Side-chain fit at a nanobody interface with a bacterial transposase

A binding site built largely from β-strands presents hydrocarbon, aromatic and polar groups side by side. A partner must cover the greasy ones without crowding its neighbours or leaving buried polar atoms unpaired. This was the problem posed by a transposase from Pseudomonadota, whose sequence here may represent a single domain. All structures were computed, and every effect on binding was inferred from scoring those models rather than from measurement.

Target sequence: MARPLRFEFAGALYHVTSRGDGREDIFCAVGDRRVFIDVLAGVWGRFNWIIHAYCLMTNHYHLLVEIPDGNLSKGMRELNGVYTQRFNRVYQRVGHVFQGR

Starting nanobody sequence: DVQLVESGGGLVQAGGSLGLSCAASGTISSFVSMGWYRQAPGKQREMVATSVLISGIRYADSAKGRFTISRDNAKNTVYLQMNSLKPEDTAVYYCNYIYLKGPYEAKRYWGQGTQVTVSS

Residues are numbered sequentially along each chain, not by an antibody scheme. Each mutant was built on, and compared with, the best design so far, called the baseline. All edits were in the nanobody.

The first edit, V32→L, enlarged a CDR1 residue that only grazed target H52. Predicted binding was weaker. The mutant had no reliable docked arrangement, so no particular contact could be blamed.

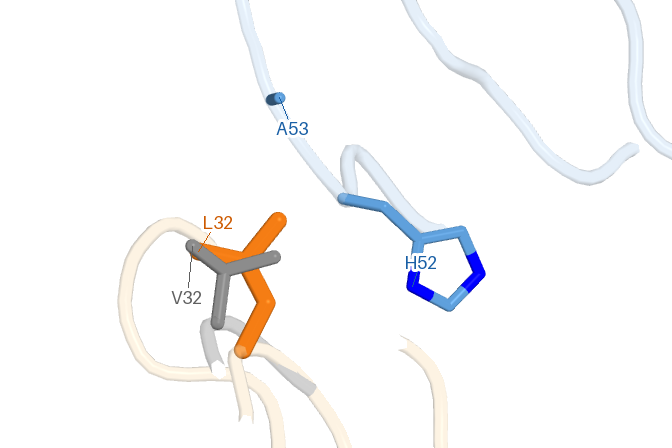
V32→L near target H52 and A53, with the old side chain in gray, the new one in orange and target residues in blue. Here and below, any dashes link polar atoms that lie close in one sampled model; the text goes by what most predictions agree on, which may be fewer bonds.

V32→W placed a large aromatic ring at the same point of marginal contact with target H52. The calculation disfavored it. The docking was again uncertain; one possibility is that this position had little room for added bulk.

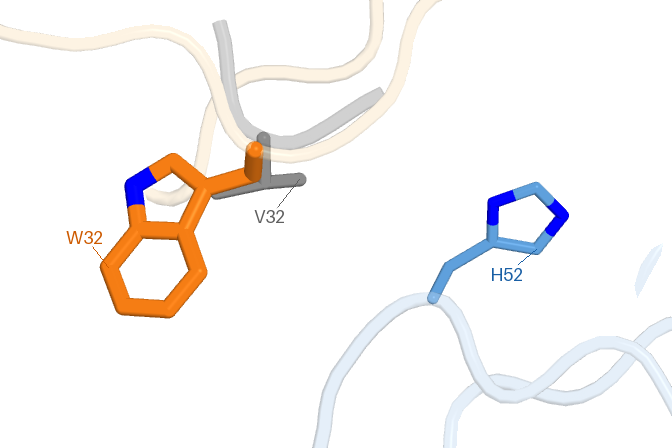
V32→W beside target H52.

In CDR2, R58 lay against target N48 and hydrogen-bonded to it and to the backbone of target W49. R58→F was predicted to weaken binding. The phenylalanine rested on target I50, while framework Y37 lost its packing against target E66. A ring with no hydrogen-bond donors apparently could not replace the arginine's polar links.

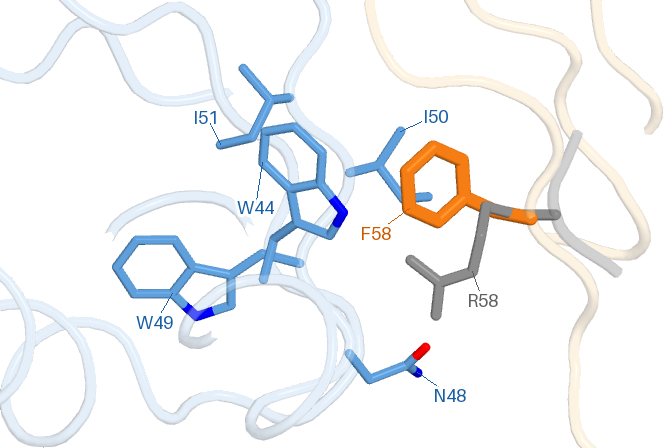
R58→F with target W44, N48, W49, I50 and I51.

S33→R replaced a small CDR1 residue that both touched and hydrogen-bonded to target H52. Predicted affinity decreased sharply, and the model could not place the nanobody with confidence. A long, charged side chain probably did not fit where the short hydroxyl had met the histidine.

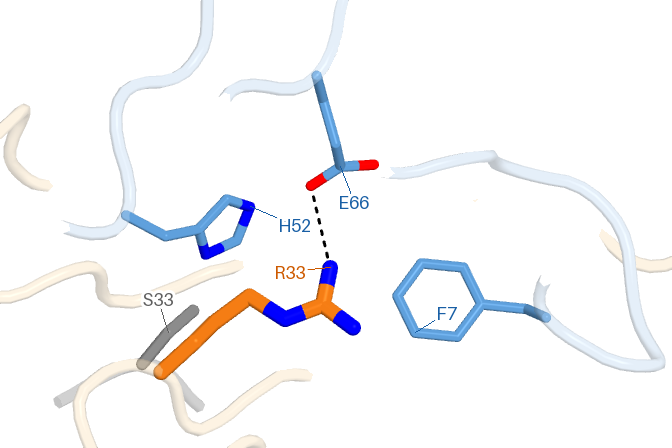
S33→R with target F7, H52 and E66.

Y104→N removed a CDR3 ring that lay against target H62. The mutant scored level with the baseline and was not retained. Asparagine contacted target H15 instead, suggesting that the ring's contact was dispensable or readily compensated.

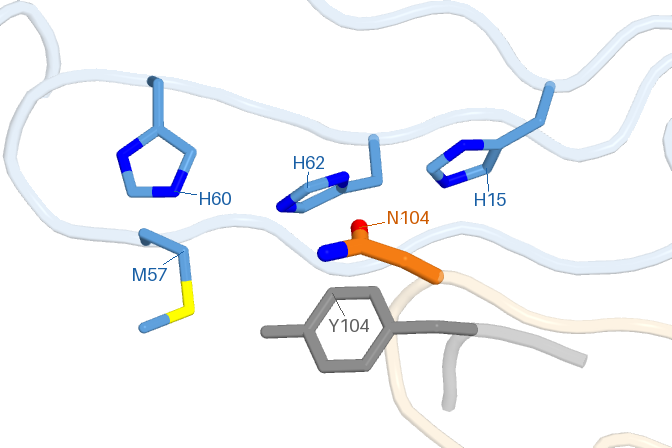
Y104→N with target H15, M57, H60 and H62.

T50→V exchanged a hydroxyl for a methyl group on a CDR2 residue that had only brushed target I50. This edit was predicted to strengthen binding, and the mutant became the baseline. Valine now packed against that isoleucine. Since threonine and valine have nearly the same shape, the gain probably came from presenting hydrocarbon to a hydrocarbon neighbour.

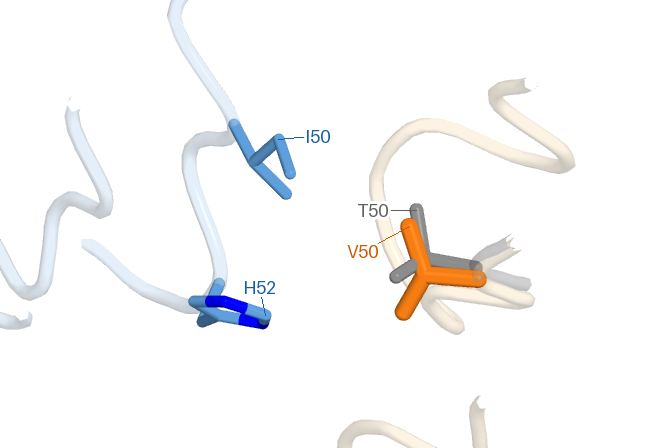
T50→V beside target I50 and H52.

On this baseline, S33→E substituted an acid for the serine that lay against target H52 and hydrogen-bonded to it. The mutant scored far below the baseline and yielded no dependable complex. With both charges now disfavored, length or the cost of burying a charge seemed a likelier cause than its sign.

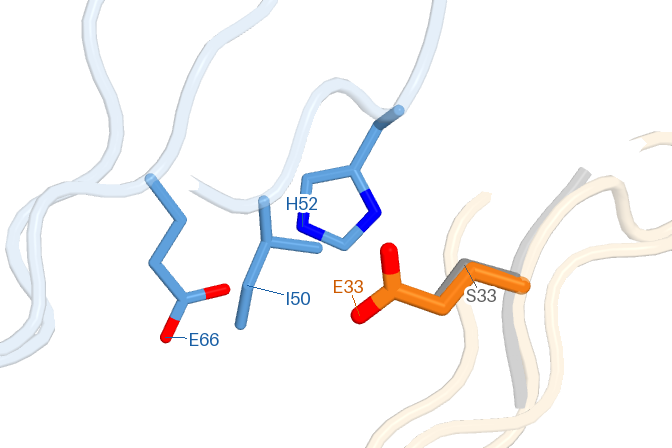
S33→E, overlaid on the earlier design's pose, with target I50, H52 and E66.

Y104→F deleted the hydroxyl from a tyrosine that now touched both H15 and H62 of the target. Predicted affinity was essentially unchanged, and tyrosine stayed. Phenylalanine kept both contacts, so the hydroxyl appeared to contribute little.

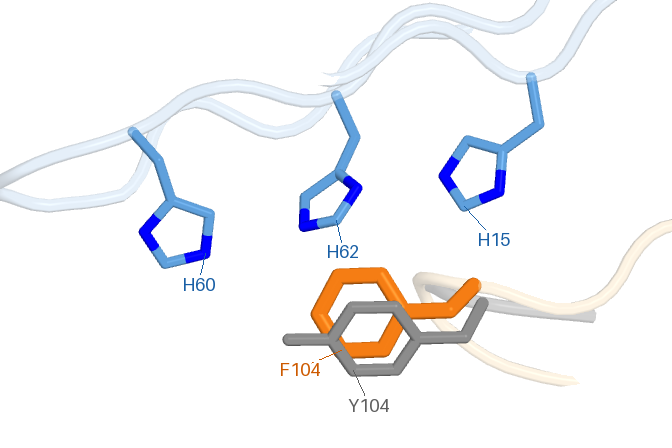
Y104→F with target H15, H60 and H62.

R58→F was next made in the V50 background, where the arginine still hydrogen-bonded to target N48 and the backbone of target W49. Predicted binding was much weaker. No trustworthy binding mode emerged, consistent with those hydrogen bonds helping to hold the nanobody in place.

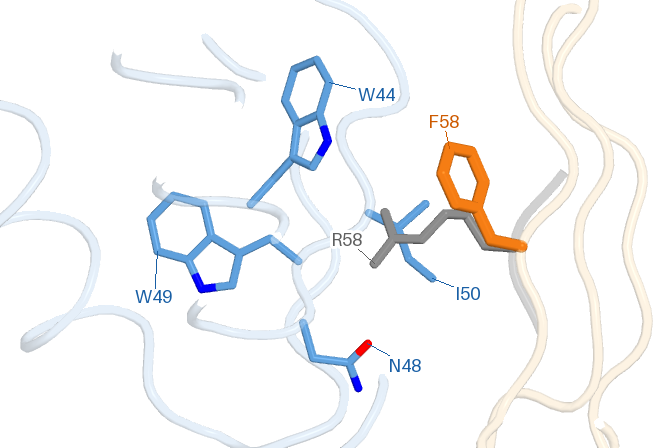
R58→F, overlaid on the earlier design's pose, with target W44, N48, W49 and I50.

S33→G removed altogether the side chain that touched and hydrogen-bonded to target H52. Predicted affinity decreased. Glycine scarcely reached the histidine, although binder V52 gained contact with target I50, and binder I54 with target W44 and I51. Smallness alone therefore seemed insufficient: serine probably suited the position by combining a compact size with a hydrogen bond.

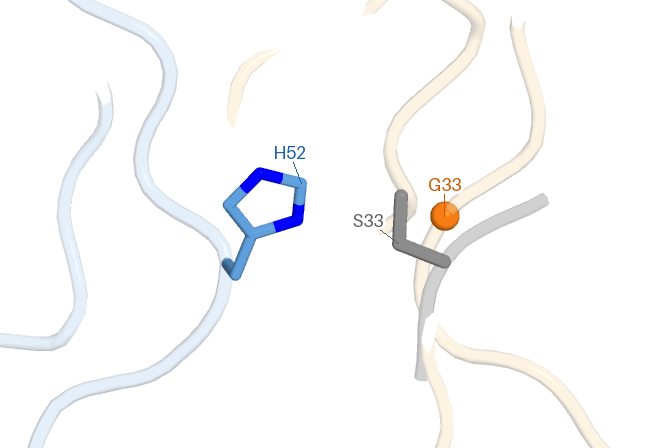
S33→G beside target H52.

S55→T added a methyl group to a CDR2 residue that rested on target W44 and hydrogen-bonded to the backbone of target I51. The calculation favored the mutant, which was carried forward. Threonine preserved both interactions and also packed against target I51 and Y54, though binder I54 lost contact with target H52. The methyl probably began to fill a hydrophobic patch that serine had left partly uncovered.

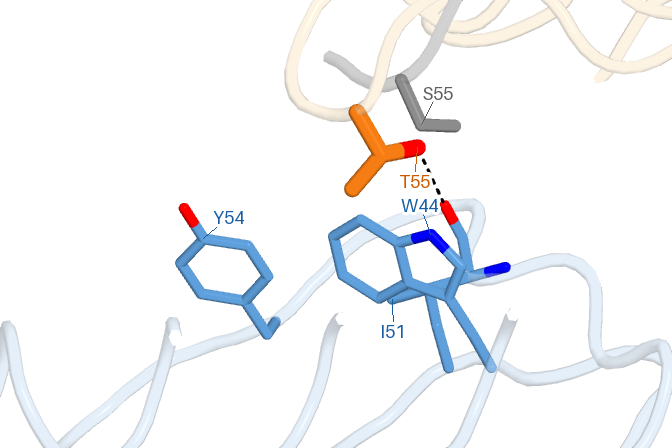
T55 replacing S55 among target W44, I51 and Y54.

Y104→M put a flexible thioether in place of the ring lying against target H15 and H62. The calculation did not distinguish it from the baseline, which was kept. Methionine maintained those contacts and reached target A53, Y54, C55, L63 and L64, while binder T55 lost its contact with target Y54. A broader footprint did not by itself yield a predicted gain.

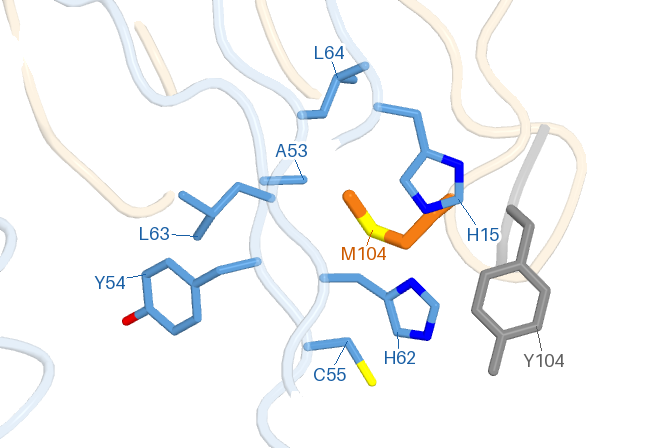
Y104→M with target H15, A53, Y54, C55, H62, L63 and L64.

T55→I replaced the threonine, which touched target W44, I51 and Y54 and hydrogen-bonded to the I51 backbone, with a larger, wholly nonpolar residue. Predicted affinity increased, and this mutant became the baseline. Isoleucine packed against the same residues without the hydrogen bond. Taken together, serine, threonine and isoleucine suggested that hydrophobic coverage of this patch was worth more than the polar link.

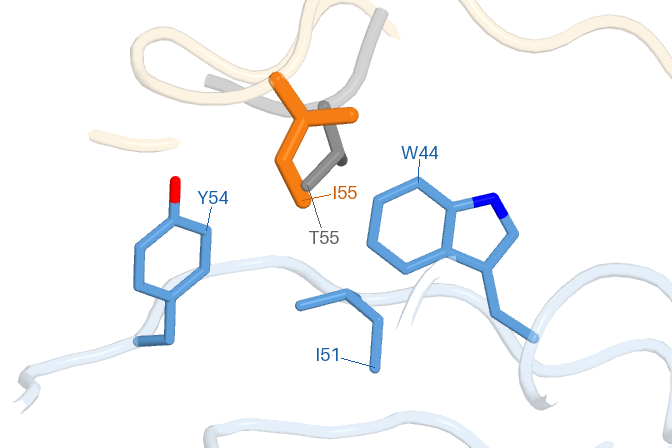
T55→I among target W44, I51 and Y54.

With V50 and I55 in place, V32→L was repeated at the valine that still only skimmed target H52. It scored below the baseline. Leucine did pack on the histidine, as did binder I55, but the nanobody shifted. Binder S33 lost its packing on target H52, binder I54 left target Y54, and binder I55 left target W44. The local gain seemed to come at the expense of more useful contacts.

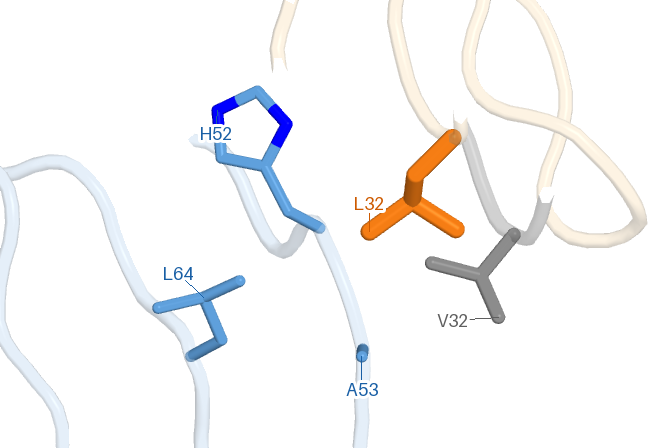
V32→L with target H52, A53 and L64.

V32→N introduced a polar residue of similar size at that slight contact with target H52. It was predicted to weaken binding. Asparagine made no persistent contact with the target, while binder L100 gained contact with target A53 and binder P103 with target H62. These changes did not explain the result. Bulk could not account for every edit here, and valine's compact, β-branched shape may instead have supported the CDR1 conformation.

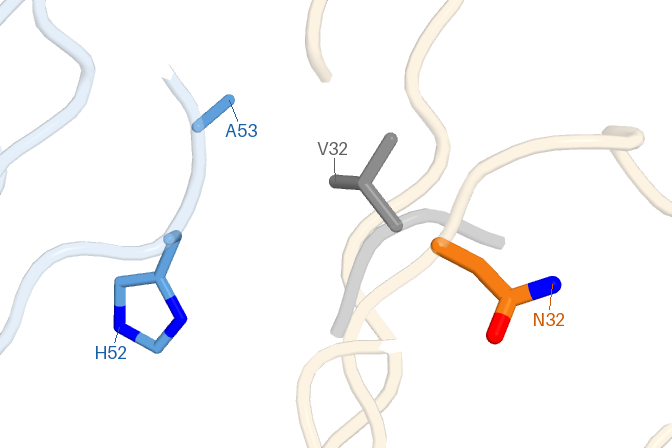
V32→N near target H52 and A53.

Y104→M was also repeated on this baseline, where the tyrosine touched target H15 and H62 and its backbone hydrogen-bonded to H15. Predicted binding was about the same, and the edit was not adopted. Methionine packed only on those histidines, without the hydrogen bond. Its earlier, wider reach thus appeared to depend on the background or the particular model.

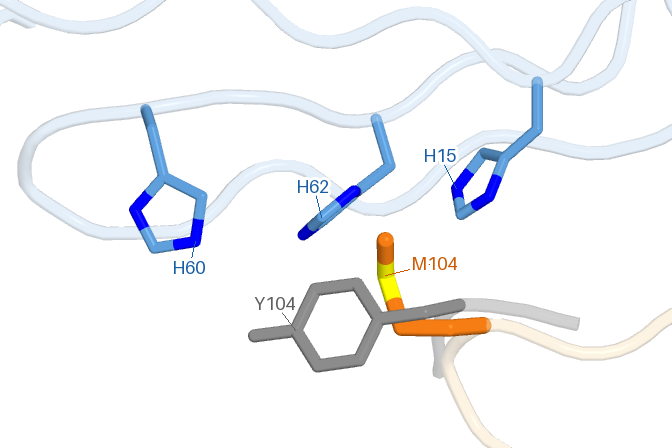
Y104→M with target H15, H60 and H62.

V52→F enlarged a CDR2 residue that sat against target H52. The calculation strongly disfavored it. Phenylalanine touched target I50, I51 and H52, but the binding mode moved, separating binder I54 from target Y54 and binder I55 from target W44. The ring probably acted as a wedge, lifting the rest of the loop off the aromatic patch.

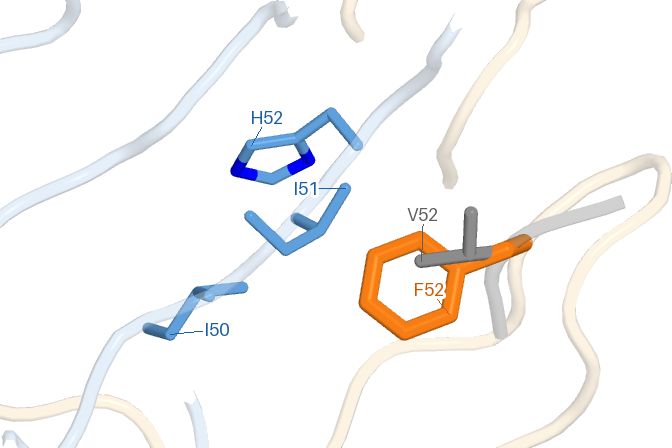
V52→F with target I50, I51 and H52.

Y104→G stripped the side chain from the residue that packed on target H15 and H62 and bonded to H15 through its backbone. Predicted affinity showed no clear change, so the baseline stood. Glycine made only glancing contact with target H15, the nanobody shifted, and binder P103 lost its backbone hydrogen bond to that histidine. Tolerance of even this edit suggested that the side chain at position 104 contributed little overall.

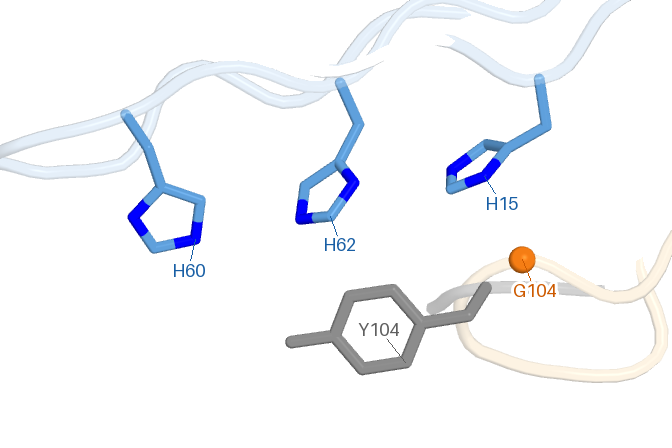
Y104→G with target H15, H60 and H62.

The best design carried T50→V + S55→I, the latter reached by way of threonine. It scored far above the starting nanobody, although its modelled interface was only moderately confident.

Final nanobody sequence: DVQLVESGGGLVQAGGSLGLSCAASGTISSFVSMGWYRQAPGKQREMVAVSVLIIGIRYADSAKGRFTISRDNAKNTVYLQMNSLKPEDTAVYYCNYIYLKGPYEAKRYWGQGTQVTVSS

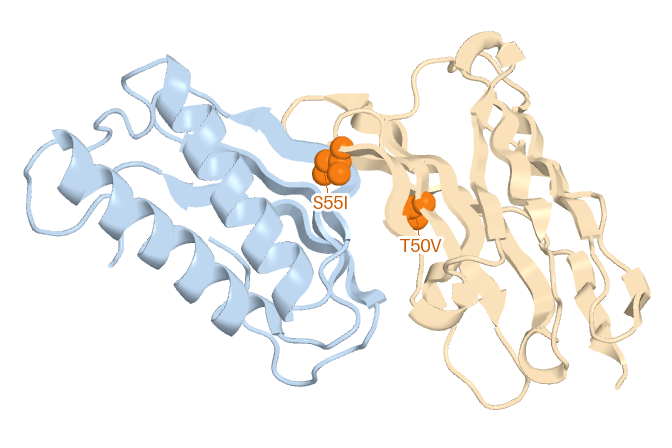
The whole final complex, with the target in pale blue, the nanobody in pale orange and side chains that differ from the start as orange spheres.

The predictions favored hydrophobic side chains of moderate size in CDR2: isoleucine at binder position 55 to cover target W44, I51 and Y54, and valine at binder position 50. The latter packed on target I50 when introduced, though this was not among the final model's contacts. They also favored two polar anchors, binder S33 at target H52 and binder R58 at target N48 and the W49 backbone. Binder Y37 and R108 made a hydrogen bond and a salt bridge with target E66, while binder M47, I54, I98 and A106 added packing, but none of these was tested by an edit.

The calculations argued against long, charged residues or glycine at binder position 33, and against phenylalanine at 52 or 58. At position 32 they preferred valine to both larger and polar replacements. Position 104 accepted aromatic, polar, flexible and absent side chains without predicted benefit. Overall, the models favored a compact fit around target H52, intact polar anchors and fuller hydrophobic coverage beside target W44, and disfavored added bulk that pulled CDR2 away from that patch.